# A nanobody against a DUF3237 protein

The target was a DUF3237 domain-containing protein from Oscillospiraceae.

Target sequence: MTELIVTINVTTYDAYMFDSENSRVVMIPFSGVAEGNYFAGKTIADGIDTQITAGGSFTLSARYMLEGTDRSGEKCRLFIENNGTSLDNCVPKIYTDSKELAFLESARLTADVECVANGVVVRIYMHS

Starting nanobody, numbered sequentially like the target: QVQLVESGGGLVQAGGSLRLSCAASGFTISTYYAWWYRQAPGKEREWVAAISRSGGRTWYADSVKGRFTISRDNAKNTVYLQMNSLKPEDTAVYYCNVKLYPIPDERYSYWGQGTQVTVSA

Folding the sequences together gives this model.
Amino acid sequence: MTELIVTINVTTYDAYMFDSENSRVVMIPFSGVAEGNYFAGKTIADGIDTQITAGGSFTLSARYMLEGTDRSGEKCRLFIENNGTSLDNCVPKIYTDSKELAFLESARLTADVECVANGVVVRIYMHS
Amino acid sequence: QVQLVESGGGLVQAGGSLRLSCAASGFTISTYYAWWYRQAPGKEREWVAAISRSGGRTWYADSVKGRFTISRDNAKNTVYLQMNSLKPEDTAVYYCNVKLYPIPDERYSYWGQGTQVTVSA
Repeated sequence: MTELIVTINVTTYDAYMFDSENSRVVMIPFSGVAEGNYFAGKTIADGIDTQITAGGSFTLSARYMLEGTDRSGEKCRLFIENNGTSLDNCVPKIYTDSKELAFLESARLTADVECVANGVVVRIYMHS
Repeated sequence: QVQLVESGGGLVQAGGSLRLSCAASGFTISTYYAWWYRQAPGKEREWVAAISRSGGRTWYADSVKGRFTISRDNAKNTVYLQMNSLKPEDTAVYYCNVKLYPIPDERYSYWGQGTQVTVSA
């Protein structure tokens, strides 16, 4: 069974990057607005998506913290680290101070990332 | 109909200059990051220069730093490469690549057909 946990509408800002003979490194600052039945909120500081191409492989790692409300209406924070080898192969991890959402810390999660003008849409799913 | 077209290549003597253009039609280039690459016969394609969406940040390979300048005019939907102090080793087909998100995913990327630059000794 697959359940949508949260949709995050991300606005990306101009990247910082370098490209060398051995590697490409890209850092993309972003902000986000989360919507969903489990949590709604916004990033409390810019997140960073770090992308590295080296040694014949590509990885991305996005780290960000949101503040908002859980289903009980209580204020809480989520920290999300989304790691992947492509937009279609991402495994997010979620940490939270919400008692209602604590189950997400041990959940089996995946993420889809869709590119749009000026940003991305991230959808996080739980599998059971 | 979506196209990305390079122009401005040609034959030039060493020490000379050329300006390459990469013009987009059918889409808006201002939301894209842009790169120039080059490929000489028998060699792997190499990165040359990159520019951010706004044009506020630029990056260069060491082999061209100080000689080449990447720029963009988003109102004209075009990215440029000004090449000065050209050397025979700059001889290559030059390719423009734009990406909506700077990842290796061709769904969000366009490539031009390439333009030949030949620098004679």

Every structure and outcome here is a computer prediction, and none has been confirmed by experiment.

## CDR3 and its hydrophobic neighbours

Our first mutant was I103Q, in the binder's CDR3, where the isoleucine rested against the target's F58 and L87. Predicted affinity was lower. Glutamine reached the same residues, but a polar amide is probably a poorer partner for those greasy side chains.

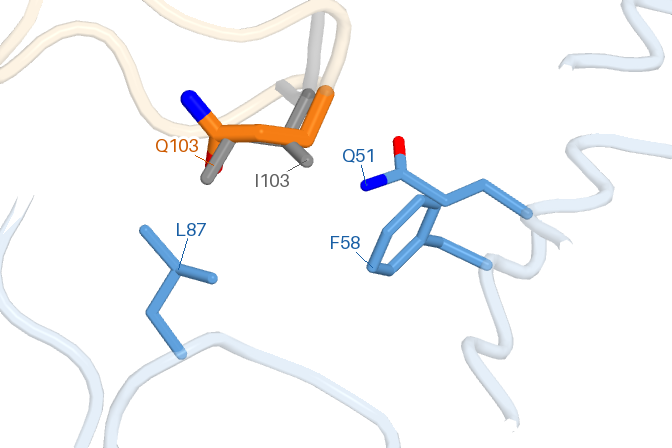
The I103Q swap near target Q51, F58 and L87, with the old side chain gray, the new one orange and the target's residues blue. These views use one predicted model apiece and draw its polar contacts as dashes; the discussion ignores those that don't recur across predictions.

Next came L100A, I103L and D105T together. L100 lay against the target's C115 and V116, I103 against F58 and L87, and D105 just grazed L87. This mutant was far less likely to bind, by the model, which could not place it reliably. Trimming L100 may have removed useful packing, but we could not single out one swap.

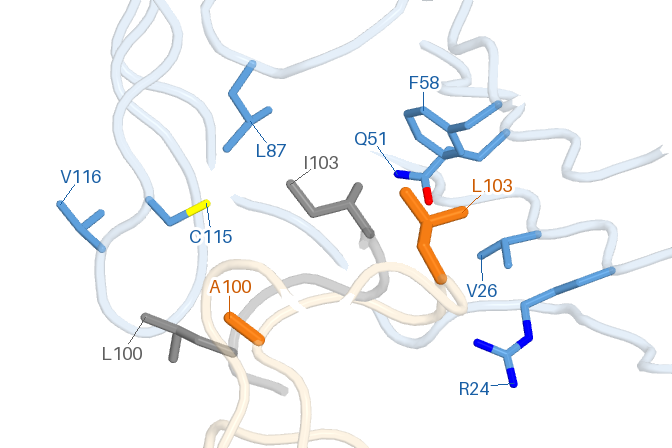
I103L and L100A overlaid on the earlier pose, near target F58, L87, C115 and V116.

Then we had Y33V, Y101I and P102K. In CDR1, Y33 touched the target's A15 and hydrogen-bonded to the backbone of Y13 and A15. Y101 nestled among target T12, I28, C115 and V120 and hydrogen-bonded to D49, while P102 covered V26 and I28. The predicted loss was large, and no trustworthy complex emerged. Losing the tyrosines or putting a charge on a nonpolar patch could each have contributed.

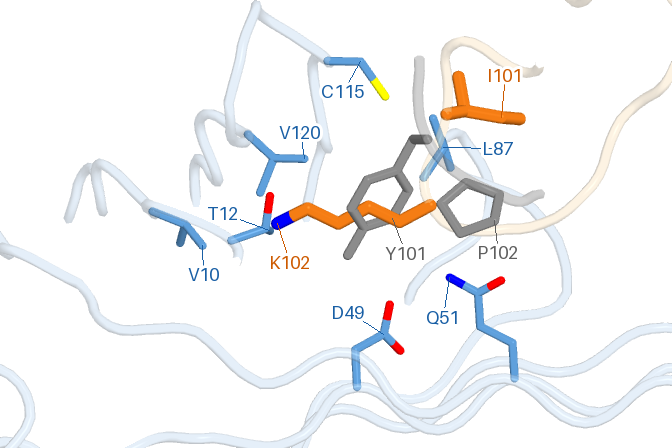
Y101I and P102K overlaid on the earlier pose, near target T12, D49, C115 and V120.

L100I merely moved a branch in the side chain that lay on the target's C115 and V116. It was expected to be a weaker binder. Isoleucine kept those neighbours, but binder T31 came away from target A117, suggesting that branching nearer the backbone disturbed the fit.

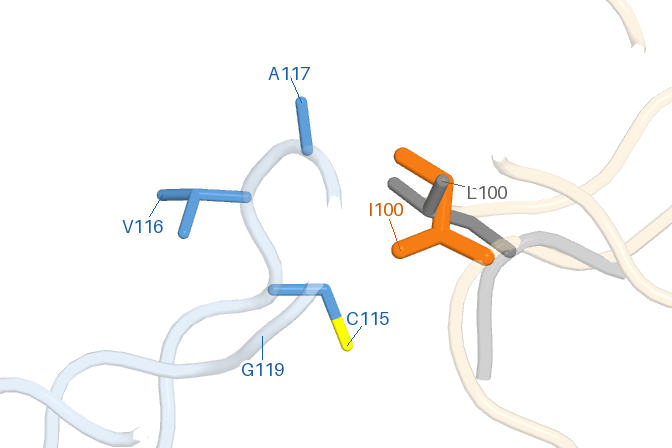
L100I beside target C115, V116 and A117.

## The CDR2 and CDR3 contacts

The next mutant combined R57V, Y101N and R107H. R57 leaned on and hydrogen-bonded to the target's Y16, Y101 filled its site beside D49, and R107 formed a salt bridge with D88. The predicted effect was strongly negative. The binding mode was left uncertain, though all the new side chains were shorter and might have missed their partners.

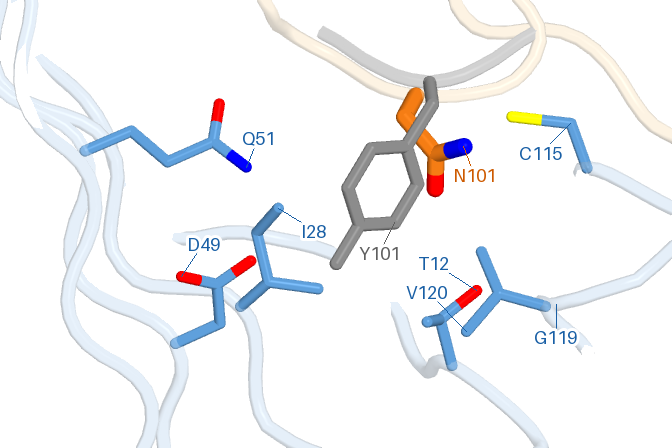
Y101N among target T12, I28, D49, C115 and V120.

R53Y replaced a CDR2 arginine that hydrogen-bonded to the target's T12 and held D14 through a salt bridge and a backbone hydrogen bond. The model made binding less likely. Tyrosine kept only the bond to the T12 backbone, so the likely cost was the grip on D14, whose charge a neutral ring cannot balance.

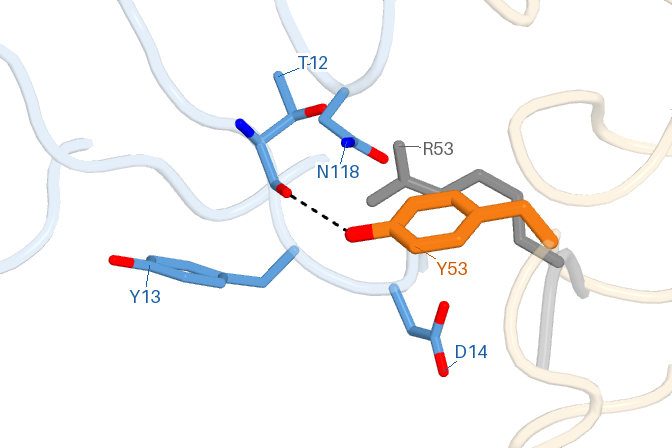
R53Y beside target T12, Y13, D14 and N118.

Back in CDR3, Y108V swapped out a ring spanning the target's L87 and C115. This gave a predicted loss. Valine reached only C115, and binder L100 lost touch with that cysteine. A new hydrogen bond from binder R53 to target N118 apparently did not make up for the thinner packing.

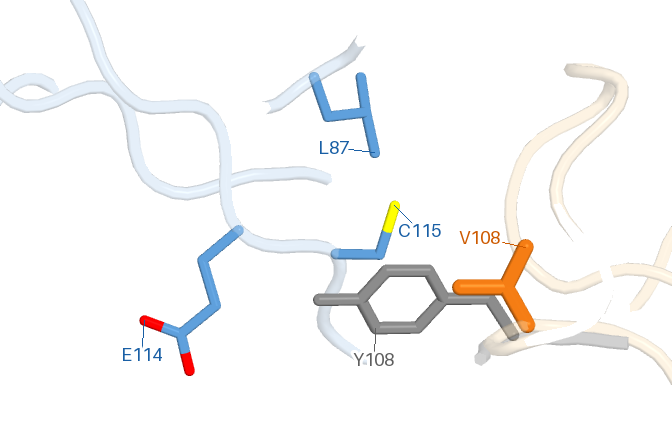
Y108V near target L87, E114 and C115.

Now consider R53P, P104N and E106D. R53 held the target's T12 and D14, P104 touched F58, and E106 had no lasting partner. Predicted affinity was much lower, with no dependable pose. Proline lacks both arginine's charge and a backbone NH, making it a plausible cause, though it was not tested alone.

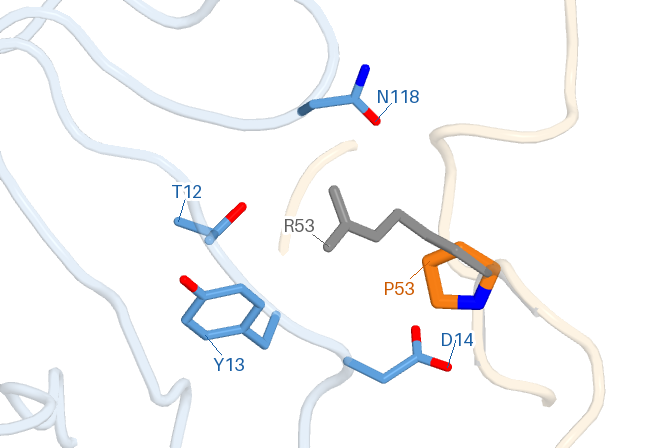
R53P overlaid on the earlier pose, near target T12, Y13 and D14.

## The rim of the interface

G56R in CDR2 arrived with K99Q and P104E in CDR3. Of the old residues, only P104 had a consistent contact, with the target's F58. The predicted effect was positive, and this became the best design so far. None of the new side chains held the target steadily, but binder R57 gained a salt bridge to target D14, and binder Y101 reached target L87. The benefit may have been indirect, through loop shape or charge, and no single swap could be credited.

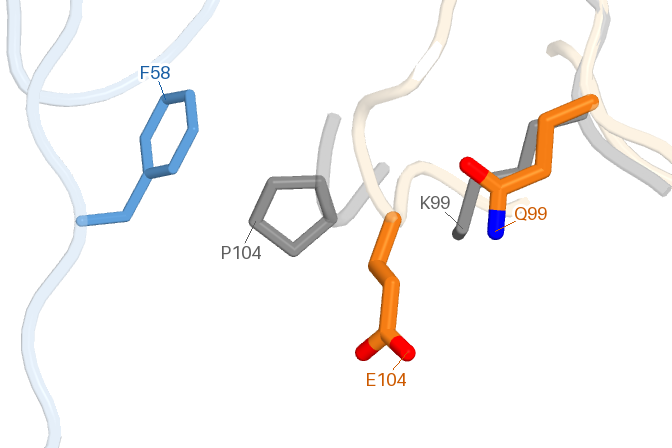
P104E and K99Q, shown with target F58.

On that background came A50T, R53E and Y108F. A50 brushed the target's M17, R53 bonded to T12, Y13 and D14, and Y108 lay across L87 and C115. The mutant was expected to be a much weaker binder, and its position was unresolved. Glutamate would likely repel D14, although the other swaps could also have mattered.

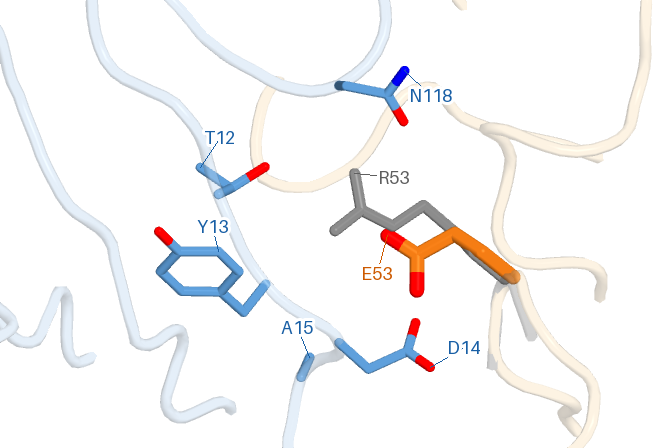
R53E overlaid on the earlier pose, near target T12, Y13 and D14.

## Around the target's C115 and I28

T31V, P102V and Y108F came next. T31 touched the target's A117 and N118, P102 its V26 and I28, and Y108 its L87 and C115. Here there was a large predicted loss. Each replacement kept its neighbours, while binder W35 left target M17 and the salt bridge from binder R57 to target D14 disappeared. The local packing offered no clear explanation.

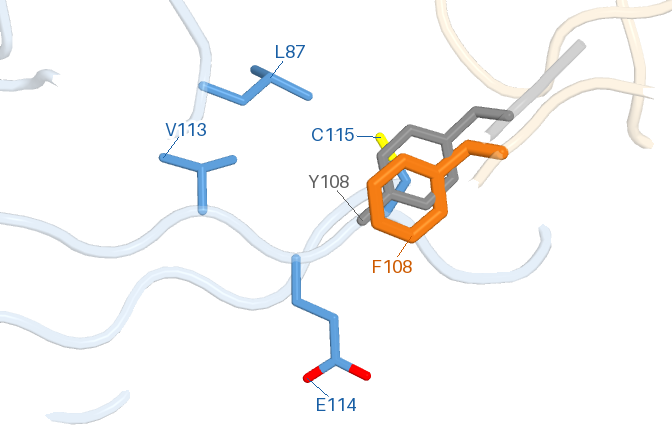
Y108F beside target L87, V113, E114 and C115.

What about Y108F alone, which removed only the hydroxyl from the ring on the target's L87 and C115? By the model, binding was far less likely, so this swap could have accounted for the previous result. The ring kept its contacts, but binder S54 lost its backbone bond to target D14, R57 its salt bridge, and Y101 its contact with L87. Perhaps the hydroxyl helped organize the binder, but the contacts did not show how.

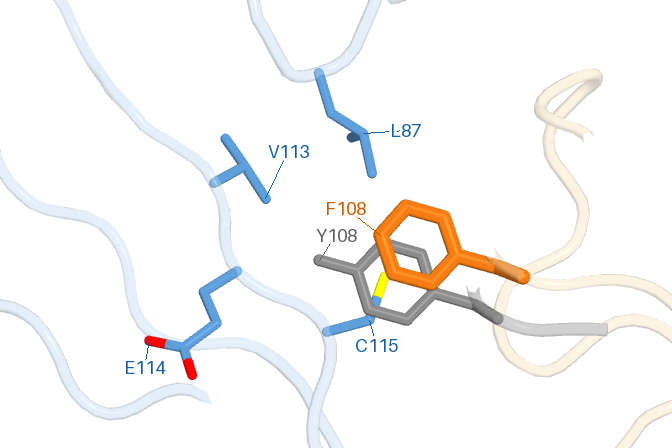
The lone Y108F swap near target L87 and C115.

P102M changed the CDR3 proline sitting on the target's V26 and I28. Predicted affinity was higher, and this mutant took over as the best design so far. Methionine kept that packing and extended to target A15, so its long, flexible, nonpolar side chain probably filled the patch better. The binder's R57 salt bridge and Y101's contact with target L87 both vanished, suggesting neither was essential.

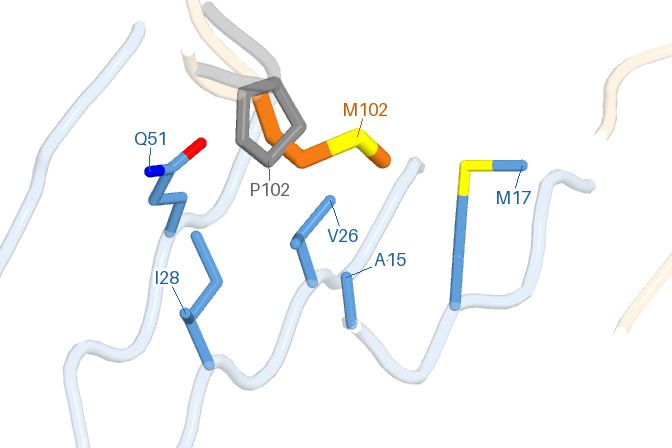
P102M against target A15, V26 and I28.

With M102 in place, we saw G55S, R57K and Y101V. G55 had no regular partner, R57 lay on the target's Y16, and Y101 occupied its hydrophobic site, bonded to D49. The predicted effect was sharply negative. S55 stayed clear of the target, lysine touched D14 and Y16 and bonded to the A15 backbone, and valine retained only C115. Binder R53 also lost its hold on target D14. Vacating the tyrosine's site was a likely contributor, though not an isolated one.

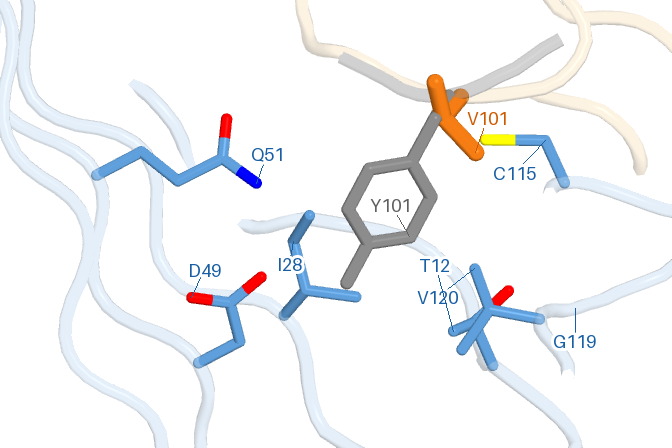
Y101V among target T12, I28, D49, C115 and V120.

R57Y, I103G and R107K followed. R57 contacted the target's Y16, I103 now lay against Q51, F58 and L87, and R107 paired with D88. We got a much lower predicted affinity and no credible placement. Glycine would leave the hydrophobic patch uncovered and loosen the loop, which may have been part of the reason.

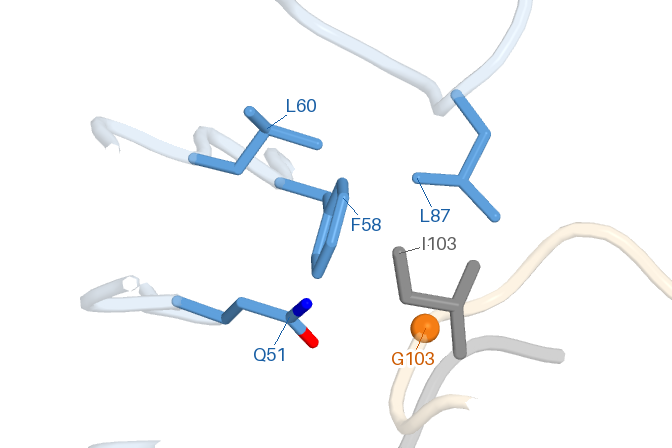
I103G near target Q51, F58, L60 and L87.

## CDR1 and the tyrosine sites

Y33L replaced the CDR1 ring resting on the target's A15. The predicted loss was large. Leucine scarcely reached A15, binder R53 lost its salt bridge to target D14, and I103 left target Q51. New contacts from binder Y37 to target R24 and from Y101 to L87 did not compensate. The ring may have helped seat the target loop that CDR2 gripped.

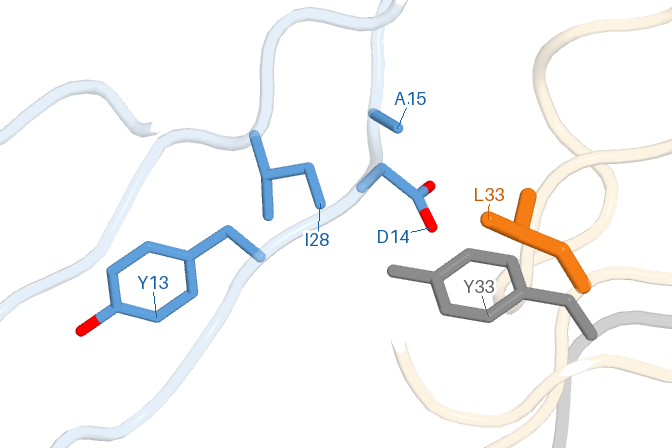
Y33L beside target Y13, D14, A15 and I28.

Another mutant carried R57L, Y101N and Y108F, changing the partner of the target's Y16 and the tyrosines flanking its C115. It was expected to be a far weaker binder, and the model settled on no reliable arrangement. Y108F had already been costly alone, so the roles of the other swaps remained unclear.

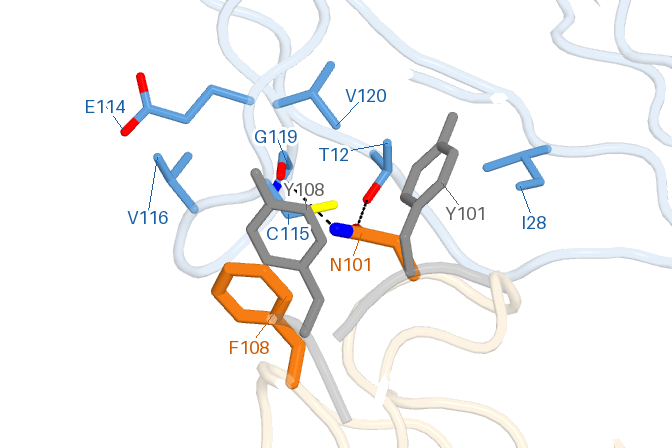
Y101N and Y108F near target T12, I28, C115 and V120.

Y33R put a long, charged side chain where the ring met the target's A15. This mutant was much less likely to bind, by the model. Arginine only skimmed target T12, Y13 and I28, while binder R53 and S54 lost bonds to D14. As with leucine, removing the ring seemed to unsettle CDR2.

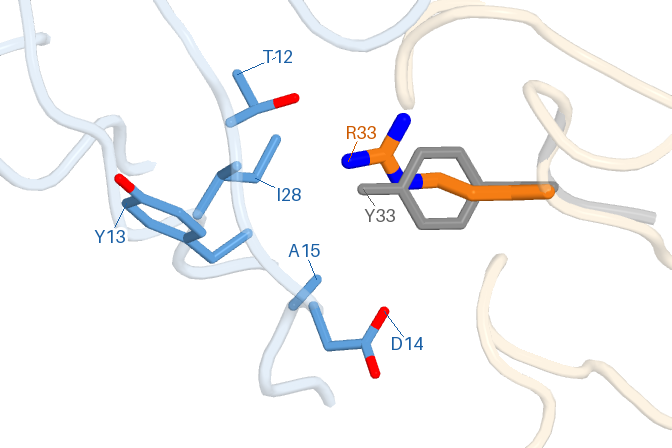
Y33R near target T12, Y13, A15 and I28.

## What the target wants

The best design overall carried G56R, K99Q, P102M and P104E. It had a confidently modelled interface and a large predicted gain over the start.

Final sequence: QVQLVESGGGLVQAGGSLRLSCAASGFTISTYYAWWYRQAPGKEREWVAAISRSGRRTWYADSVKGRFTISRDNAKNTVYLQMNSLKPEDTAVYYCNVQLYMIEDERYSYWGQGTQVTVSA

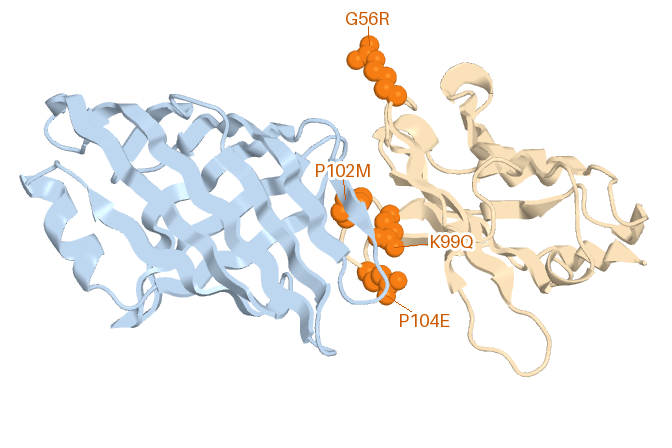
The final complex, with the target pale blue, the binder pale orange and the side chains changed from the start as orange spheres.

The predictions favored a polar grip on the target's D14, from the binder's positively charged R53 and hydrogen-bonding S52 and S54, with the Y33 ring on nearby A15. Binder W47, R57, W59 and R107 also contacted the target, but were never changed alone.

In CDR3, the predictions favored well-fitted hydrophobic side chains: leucine at 100 on the target's C115 and V116, methionine at 102 across A15, V26 and I28, and isoleucine at 103 on F58 and L87. They favored tyrosine at 108, hydroxyl included, and probably at 101, where it combined packing with a bond to target D49 but was only replaced alongside other swaps.

Binder positions 56, 99 and 104 accepted polar or charged residues as a group. The predictions argued against losing the charge at 53, making 103 polar or replacing the interface tyrosines, and even swaps as conservative as L100I and Y108F carried a predicted cost.